# Reshaping a minibinder against a bacterial acetyltransferase

The starting design is a 63-residue minibinder of three helices, set against a putative acetyltransferase from Cesiribacter andamanensis.

Target: MTGYGKRPRGIKELWRNNRFMKPSILPLSAAYDRNSFTCGVPQLDNYLKTIASQDIKRKTAVTFVALDGNGKTIQGYYTTNVTGLSREQIPDALVKKYKVPPTIALGAHLLGRLAVDVKFQGQGLGELLLMDALKRLHLISQHSAFFAVVVDPISPAARAFYEKFGFMDQPDSKRMFIPTATLDSLFN

Starting design: DEQLRKNMQRRIKKAKKSKGKKRKLIVNILKGLLYLFLYESDEEKYSDEDNETIDEIDELIKE

Computed backbone of the complex, before any changes:
């Protein structure tokens, strides 16, 4: 490998220099420290601390966490669950493109929560968590079909984040989605 | 590992041919794919092609 004459501030260099930024992304476990987590949105903090375990037990959502190098500190998390998507929630152009049948509901996955601890924000962890979630859902789609991944952004900033990755607005809704066919383009 | 590199290389070519919002979308996706690649791979095993792909993405991000 040839050396460069100057110091670029690339993602690879930032990633290597922040060793605690290379997390393990694993299912939530009682062994991890949920109580120190704060992302700046109390609702998302409280979900991780008090609700996530019950959703896992009830099978109503799963939670994946990014752990730092000590194996116990949570740097960020996302949740996923199965949901319905009606034909009315799909833009007309896509209904035509995919020839969406008249049906009571299409299958979808809700990426219901995605949060990064304030200490780790602005360093690419949110992007990593999103891509990890989409890759995991793409693998699931190969075994059980669903039409799209849905998100429910809580703020204009969250909306802008998802828009950067090609999520589209649902008609007359703050919810956004990305078709499963787009995941094929990303990961095949 | 090789699959992610191929996906990134395909999008690098598209980004170089694109402008405006289309280019920005492709670059944002490349950023996400690069983070995933770095997460899933071992830097000690990077080929010259891996390092070149990473460098090209870094250049596109700076623009």
């Amino acid at each position: 490998m040839t050396g460069y004459g100057k110091r670029p501030r690339g993602i690879k260099e930032l990633w290597r220099n922040n060793r605690f930024m290379k997390p393990s992304i694993l299912p939530l476990s009682a062994a991890y420290d949920r109580n120190s987590f704060t992302c700046g949105v109390p609702q998302l903090d409280n979900y991780l601390k008090t609700i996530a375990s019950q959703d896992i037990k009830r099978k109503t959502a799963v939670t994946f966490v990014a752990l730092d190098g000590n194996g116990k500190t949570i740097q960020g998390y996302y949740t996923t669950n199965v949901t319905g998507l009606s034909r009315e929630q799909i833009p007309d152009a896509l209904v035509k493109k995919y020839k969406v049948p008249p049906t009571i509901a299409l299958g979808a996955h809700l990426l219901g929560r995605l949060a990064v601890d304030v200490k780790f924000q602005g360093q690419g962890l949110g992007e990593l968590l999103l891509m990890d979630a989409l890759k995991r859902l793409h693998l699931i789609s190969q075994h059980s079909a669903f039409f799209a991944v849905v998100v429910d952004p809580i703020s204009p900033a969250a909306r802008a984040f998802y828009e950067k990755f090609g999520f589209m607005d649902q008609p007359d809704s703050k919810r956004m989605f990305i078709p499963t066919a787009t995941l094929d383009s990303l990961f095949n | 590992d090789e699959q992610l590199r191929k996906n990134m290389q395909r999008r690098i070519k598209k980004a170089k041919k694109s402008k405006g919002k289309k280019r920005k979308l492709i670059v944002n996706i490349l950023k996400g794919l690069l983070y995933l690649f770095l997460y899933e791979s071992d830097e000690e095993k990077y080929s010259d092609e891996d390092n070149e792909t990473i460098d090209e993405i870094d250049e596109l991000i700076k623009e």

The binder's second helix lies across a largely hydrophobic patch that includes target Ile11, Trp15, Leu128 and Met131. Its first helix meets the target chain's end, while a loop and the third helix sit beside target Lys12.

All structures and binding changes here are computed, not measured. Each mutant is built on the best design so far, called the reference, and every replacement is in the binder.

## Arg11→Ile + Asn28→Gln + Leu33→Phe

How do these replacements affect binding?

Prediction: Binding suffers. Phe33 and Gln28 touch more of the target, but isoleucine cannot make Arg11's hydrogen bonds to target Ser185. Binder Asn7 also loses its bonds nearby, so the polar losses may outweigh the added packing.

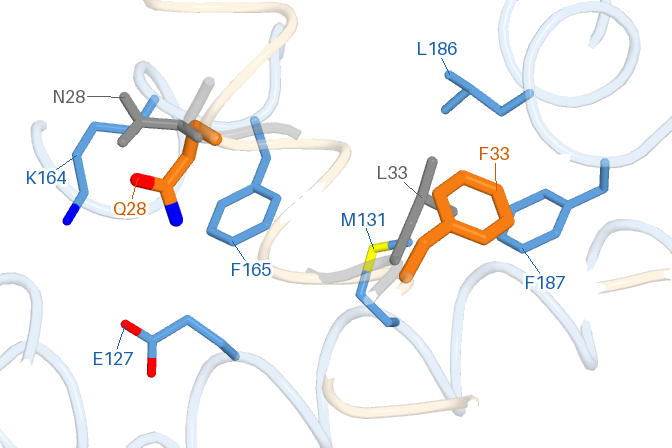
Leu33→Phe and Asn28→Gln near target Met131 and Phe165, with old side chains gray, new ones orange and target residues blue. In every panel, a dashed line is a polar contact in that particular model; some don't hold up in repeat predictions, and the text doesn't count them.

## Gln3→Lys + Tyr35→Leu + Asp55→Glu

Does this mutant weaken or strengthen binding?

Prediction: It strengthens binding and becomes the reference. Leu35 keeps tyrosine's contacts with target Gly124, Glu127 and Leu128, though here it misses Ile11 and Trp15. Lys3 gives up a hydrogen bond to target Asn188, and Glu55 makes no lasting contact. Leucine may fit more comfortably, but the contacts do not explain the gain.

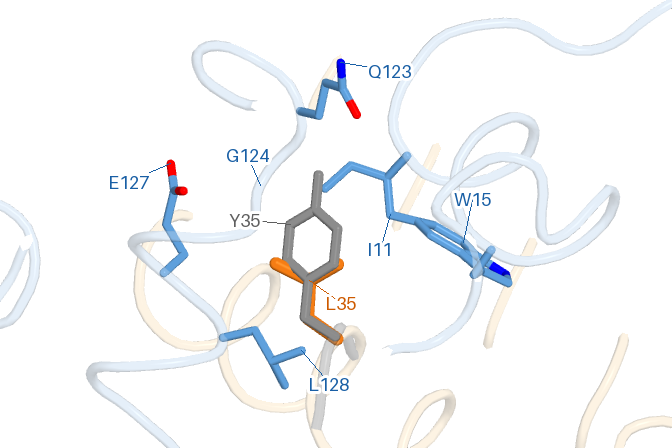
Tyr35→Leu beside target Gly124, Glu127 and Leu128.

## Leu36→Met + Leu38→Met + Asp58→Phe

Does this mutant outperform the reference?

Prediction: No, it underperforms. Met36 adds target Asp132, Met38 rests against Ile11 and Trp15, and Phe58 reaches Leu14, while binder Ile61 leaves target Ile11. More contact brings no benefit, perhaps because flexible methionines are costly to hold still.

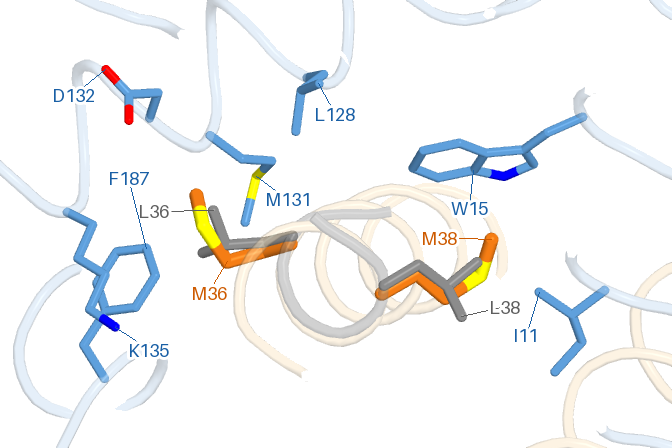
Leu36→Met and Leu38→Met with target Ile11, Trp15 and Met131.

## Tyr39→Asn + Ser41→Thr

Is this mutant a worse binder than the reference?

Prediction: No, it binds better, and both replacements stay. Tyrosine hydrogen-bonds to the backbone of target Ile25; the shorter asparagine bonds to that of Pro23 and sits against Trp15 and Leu128. Thr41 keeps serine's backbone bond to target Lys22, and binder Asp42 gains a salt bridge to that lysine. A smaller residue at 39 may let this region settle.

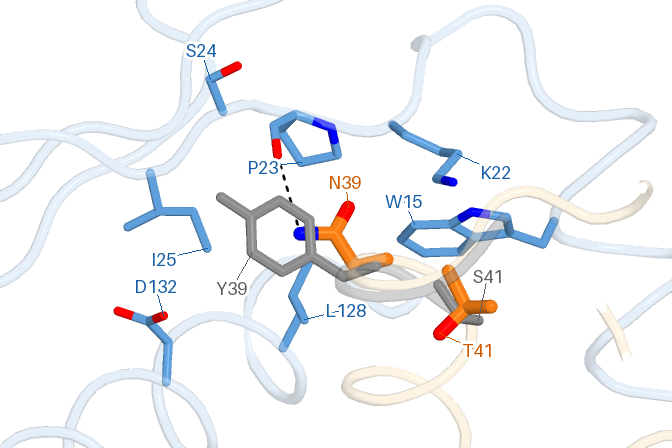
Tyr39→Asn and Ser41→Thr near target Trp15, Lys22 and Pro23.

## Ile29→Lys + Ile61→Phe

Do these replacements improve recognition of the target?

Prediction: No, recognition worsens. Lys29 lies against target Phe165 and Leu186, which isoleucine only grazes, and Phe61 keeps the contact with target Ile11. Placing a charge among hydrophobic side chains is a plausible cost.

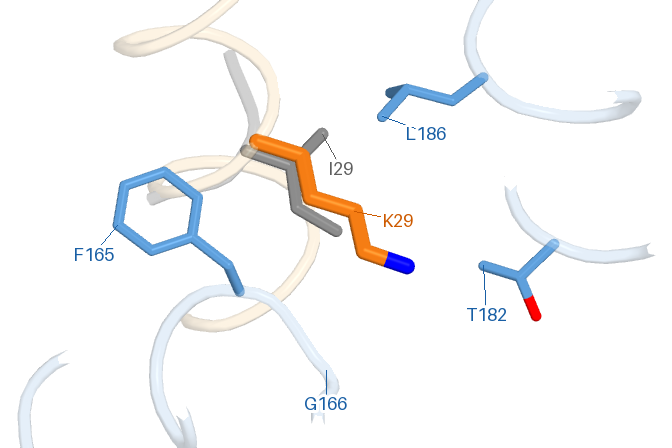
Ile29→Lys beside target Phe165 and Leu186.

## Leu25→Arg + Asn39→Tyr

What does this pair do to binding?

Prediction: Binding suffers. Arg25 loses leucine's hydrophobic contact with target Phe165. Tyr39 recovers its bond to the target's Ile25 backbone but gives up asparagine's contacts with Trp15 and Pro23. Either replacement could be responsible.

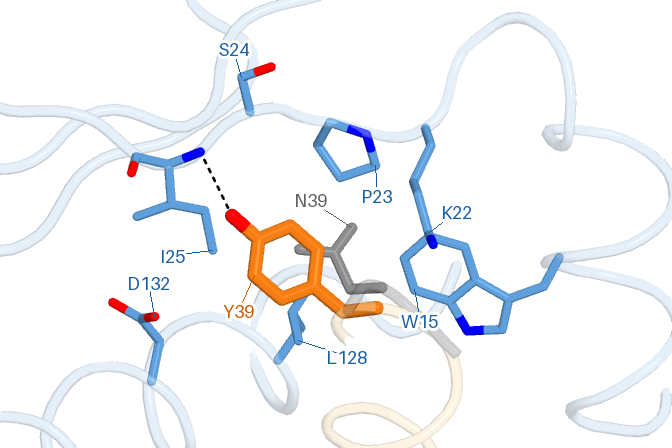
Asn39→Tyr among target Trp15, Pro23, Ile25 and Leu128.

## Leu33→Met + Leu34→Asn + Lys62→Asn

Is binding stronger or weaker with these replacements?

Prediction: Weaker. Met33 stays on target Met131, trading Phe187 for Leu186, and position 62 remains clear of the target. Polar Asn34 lets go of target Ile11, as do binder Lys31 and Asp58. Uncovering that hydrophobic residue is the likeliest cost.

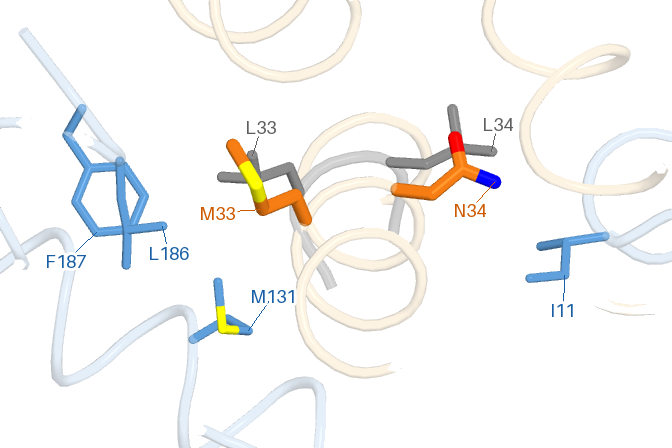
Leu33→Met and Leu34→Asn with target Ile11 and Met131.

## Lys31→Met + Gly32→Val

Does this mutant bind better than the reference?

Prediction: No, it falls far short, and no reliable bound arrangement emerges. In the reference, Lys31 leans on target Ile11 and Gly32 skims Met131 and Phe165. A branched side chain may not fit where glycine lets the helix lie close.

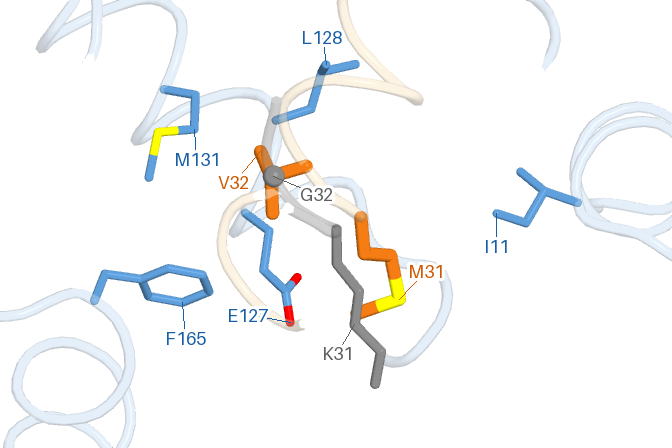
Gly32→Val and Lys31→Met near target Ile11, Met131 and Phe165.

## Arg11→His + Leu35→Met

Do these replacements make a poorer binder?

Prediction: Yes, it binds worse. His11 still touches target Leu186 but lacks arginine's hydrogen bonds to Ser185, possibly for want of reach. Met35 keeps target Trp15 and Gly124 while losing leucine's contact with Ile11.

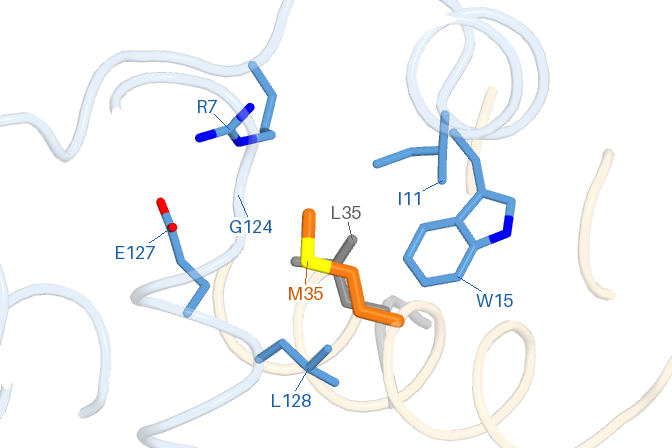
Leu35→Met with target Ile11, Trp15 and Gly124.

## Gly32→Ile + Leu38→Asp

Does this mutant recognise the target better?

Prediction: No, recognition is far worse, and the binder cannot be placed with confidence. Crowding at 32 is again a suspect. However, aspartate also puts a charge where Leu38 covers target Ile11 and Trp15, so the causes cannot be separated.

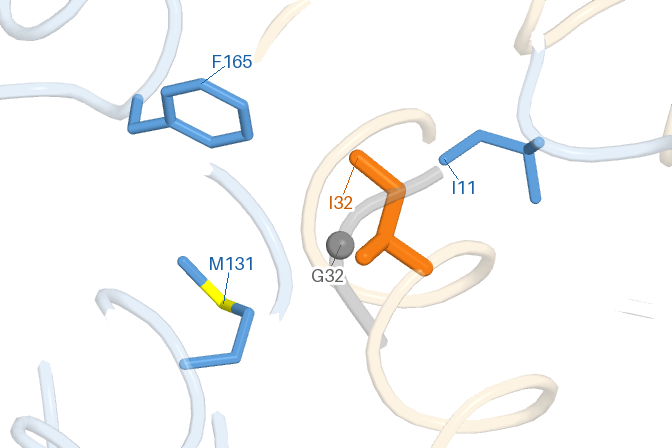
Gly32→Ile near target Met131 and Phe165.

## Arg11→Ser + Leu35→Pro

How does binding respond to this pair?

Prediction: It suffers badly. Ser11 loses arginine's hold on target Ser185 and Leu186. Pro35 keeps target Trp15 but not Ile11 or Gly124. Lacking a backbone amide hydrogen, proline probably also disturbs the central helix.

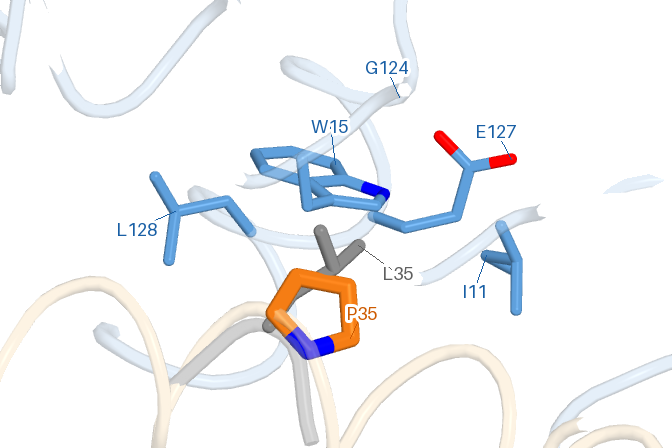
Leu35→Pro beside target Ile11, Trp15 and Gly124.

## Arg11→Lys + Asn39→Ser + Ile61→Leu

Do these replacements weaken or strengthen binding?

Prediction: They strengthen it, and this mutant becomes the reference. Lys11, long and positive like arginine, hydrogen-bonds to the backbone of both target Ser185 and Leu186. Ser39 stays against target Trp15 and Leu128 without the Pro23 bond, and Leu61 only brushes target Ile11. Binder Lys31 gains a salt bridge to target Glu127. The new polar contacts may help, though no single replacement can be credited.

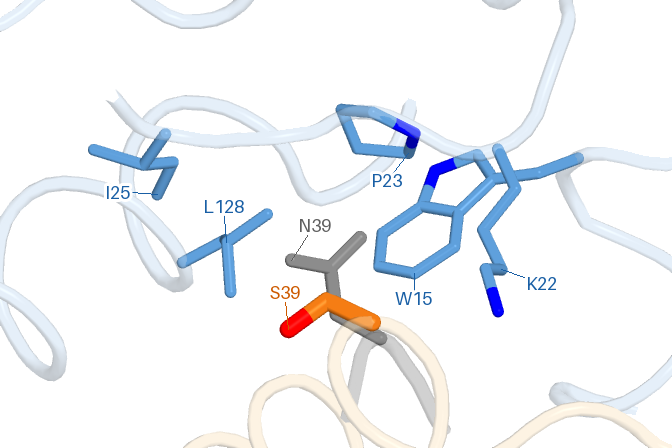
Asn39→Ser with target Trp15, Pro23 and Leu128.

## Leu25→Met + Ile29→Val + Tyr46→Met

Does this mutant outperform the reference?

Prediction: No, it underperforms. Leu25 and Ile29 both touch target Phe165 in the reference, whereas Met25 shifts to Gly166 and Val29 keeps only Leu186. Met46 largely loses tyrosine's contact with target Lys12. These mild replacements seem to loosen both flanks.

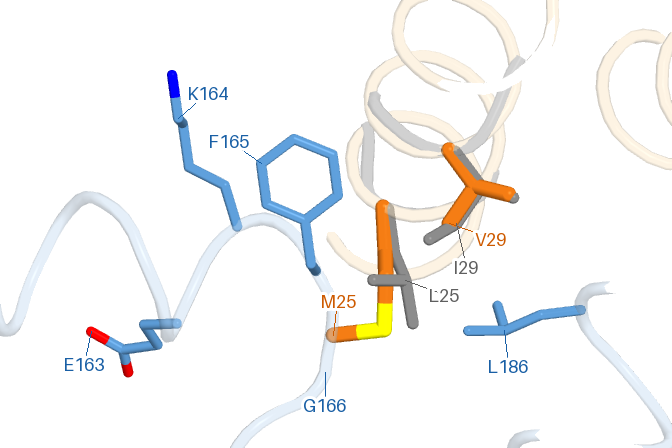
Ile29→Val and Leu25→Met around target Phe165, Gly166 and Leu186.

## Lys31→Gln + Leu34→Ile + Leu35→Asp

Is this mutant a worse binder than the reference?

Prediction: Yes, much worse. Ile34 holds on to target Ile11, but Gln31 loses both that contact and the Glu127 salt bridge. Asp35 retains only target Trp15 from leucine's broad footprint. Its charge probably sits poorly on a hydrophobic patch bordered by acidic Glu127.

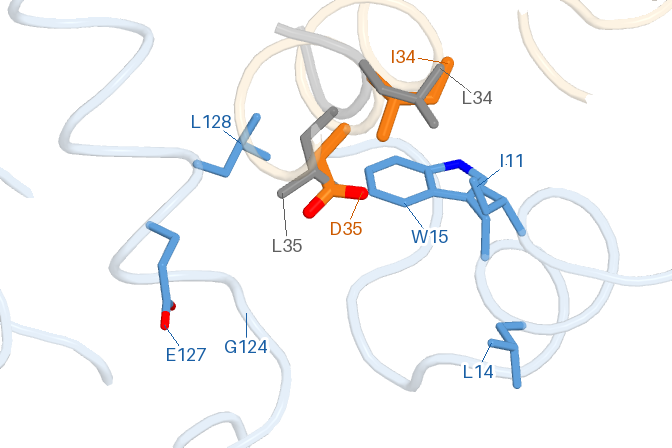
Leu35→Asp and Leu34→Ile near target Ile11, Trp15 and Glu127.

## Thr41→Glu + Glu43→Asp + Asn51→Ser

Do these replacements improve recognition?

Prediction: No, recognition worsens sharply. Glu43 pairs with target Lys12 and Arg16, but the shorter aspartate reaches only Arg16. Ser51 drops asparagine's hydrogen bond to Lys12 as well. Glu41 makes a backbone bond to target Lys22, while binder Asp42 loses its salt bridge there. The thinner polar network likely explains the decline.

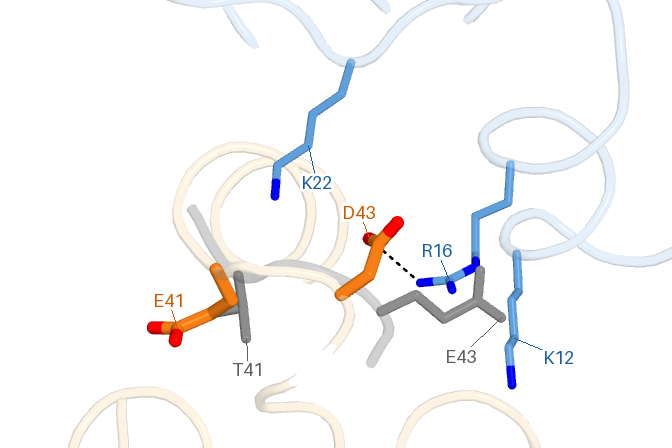
Glu43→Asp and Thr41→Glu with target Lys12, Arg16 and Lys22.

## Asn7→Asp + Leu38→Phe + Asp42→Gln

What effect does this mutant have on binding?

Prediction: Binding suffers greatly. Asp7 touches target Asn188 but cannot donate asparagine's hydrogen bond to the Leu186 backbone. Phe38 keeps target Trp15 while losing Ile11 and Lys12, and neutral Gln42 forfeits the Lys22 salt bridge. Any of these losses could contribute.

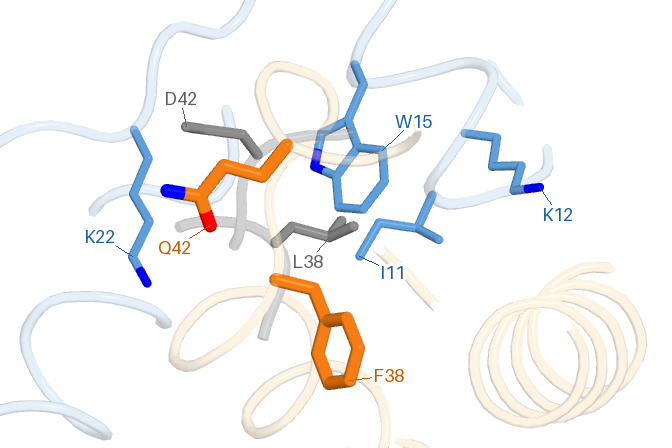
Leu38→Phe and Asp42→Gln near target Ile11, Trp15 and Lys22.

## The best design

The best design carries Gln3→Lys + Arg11→Lys + Tyr35→Leu + Tyr39→Ser + Ser41→Thr + Asp55→Glu + Ile61→Leu. It is predicted to bind far better than the start, with a confidently modelled interface.

Final design: DEKLRKNMQRKIKKAKKSKGKKRKLIVNILKGLLLLFLSETDEEKYSDEDNETIEEIDELLKE

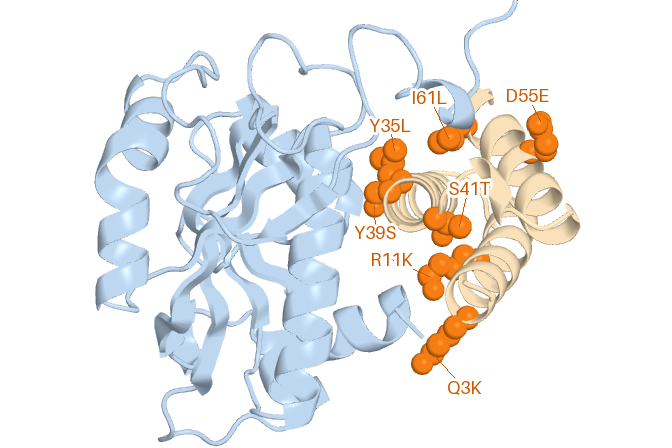
The final complex, with the target pale blue, the binder pale orange and side chains that differ from the start as orange spheres.

## What this target wants

Because the replacements come in groups, each preference is an inference. The predictions favor a leucine-rich central helix: binder positions 34, 35 and 38 cover target Ile11, the last two also meet Trp15, and 33 and 36 cover Met131. Binder Leu25 and Ile29 extend that surface to target Phe165. Glycine appears to suit position 32, and a small polar residue position 39.

Around this core, the predictions favor polar side chains with enough reach. Binder Asn7 and a lysine or arginine at 11 donate hydrogen bonds to the target's tail, and Lys31 pairs with target Glu127. Binder Asp42, Glu43 and Asn51 engage the target's basic Lys22, Arg16 and Lys12.

The computed outcomes argue against bulk at 32, proline at 35, charges on the hydrophobic contacts, and shortening or neutralising the salt-bridging side chains.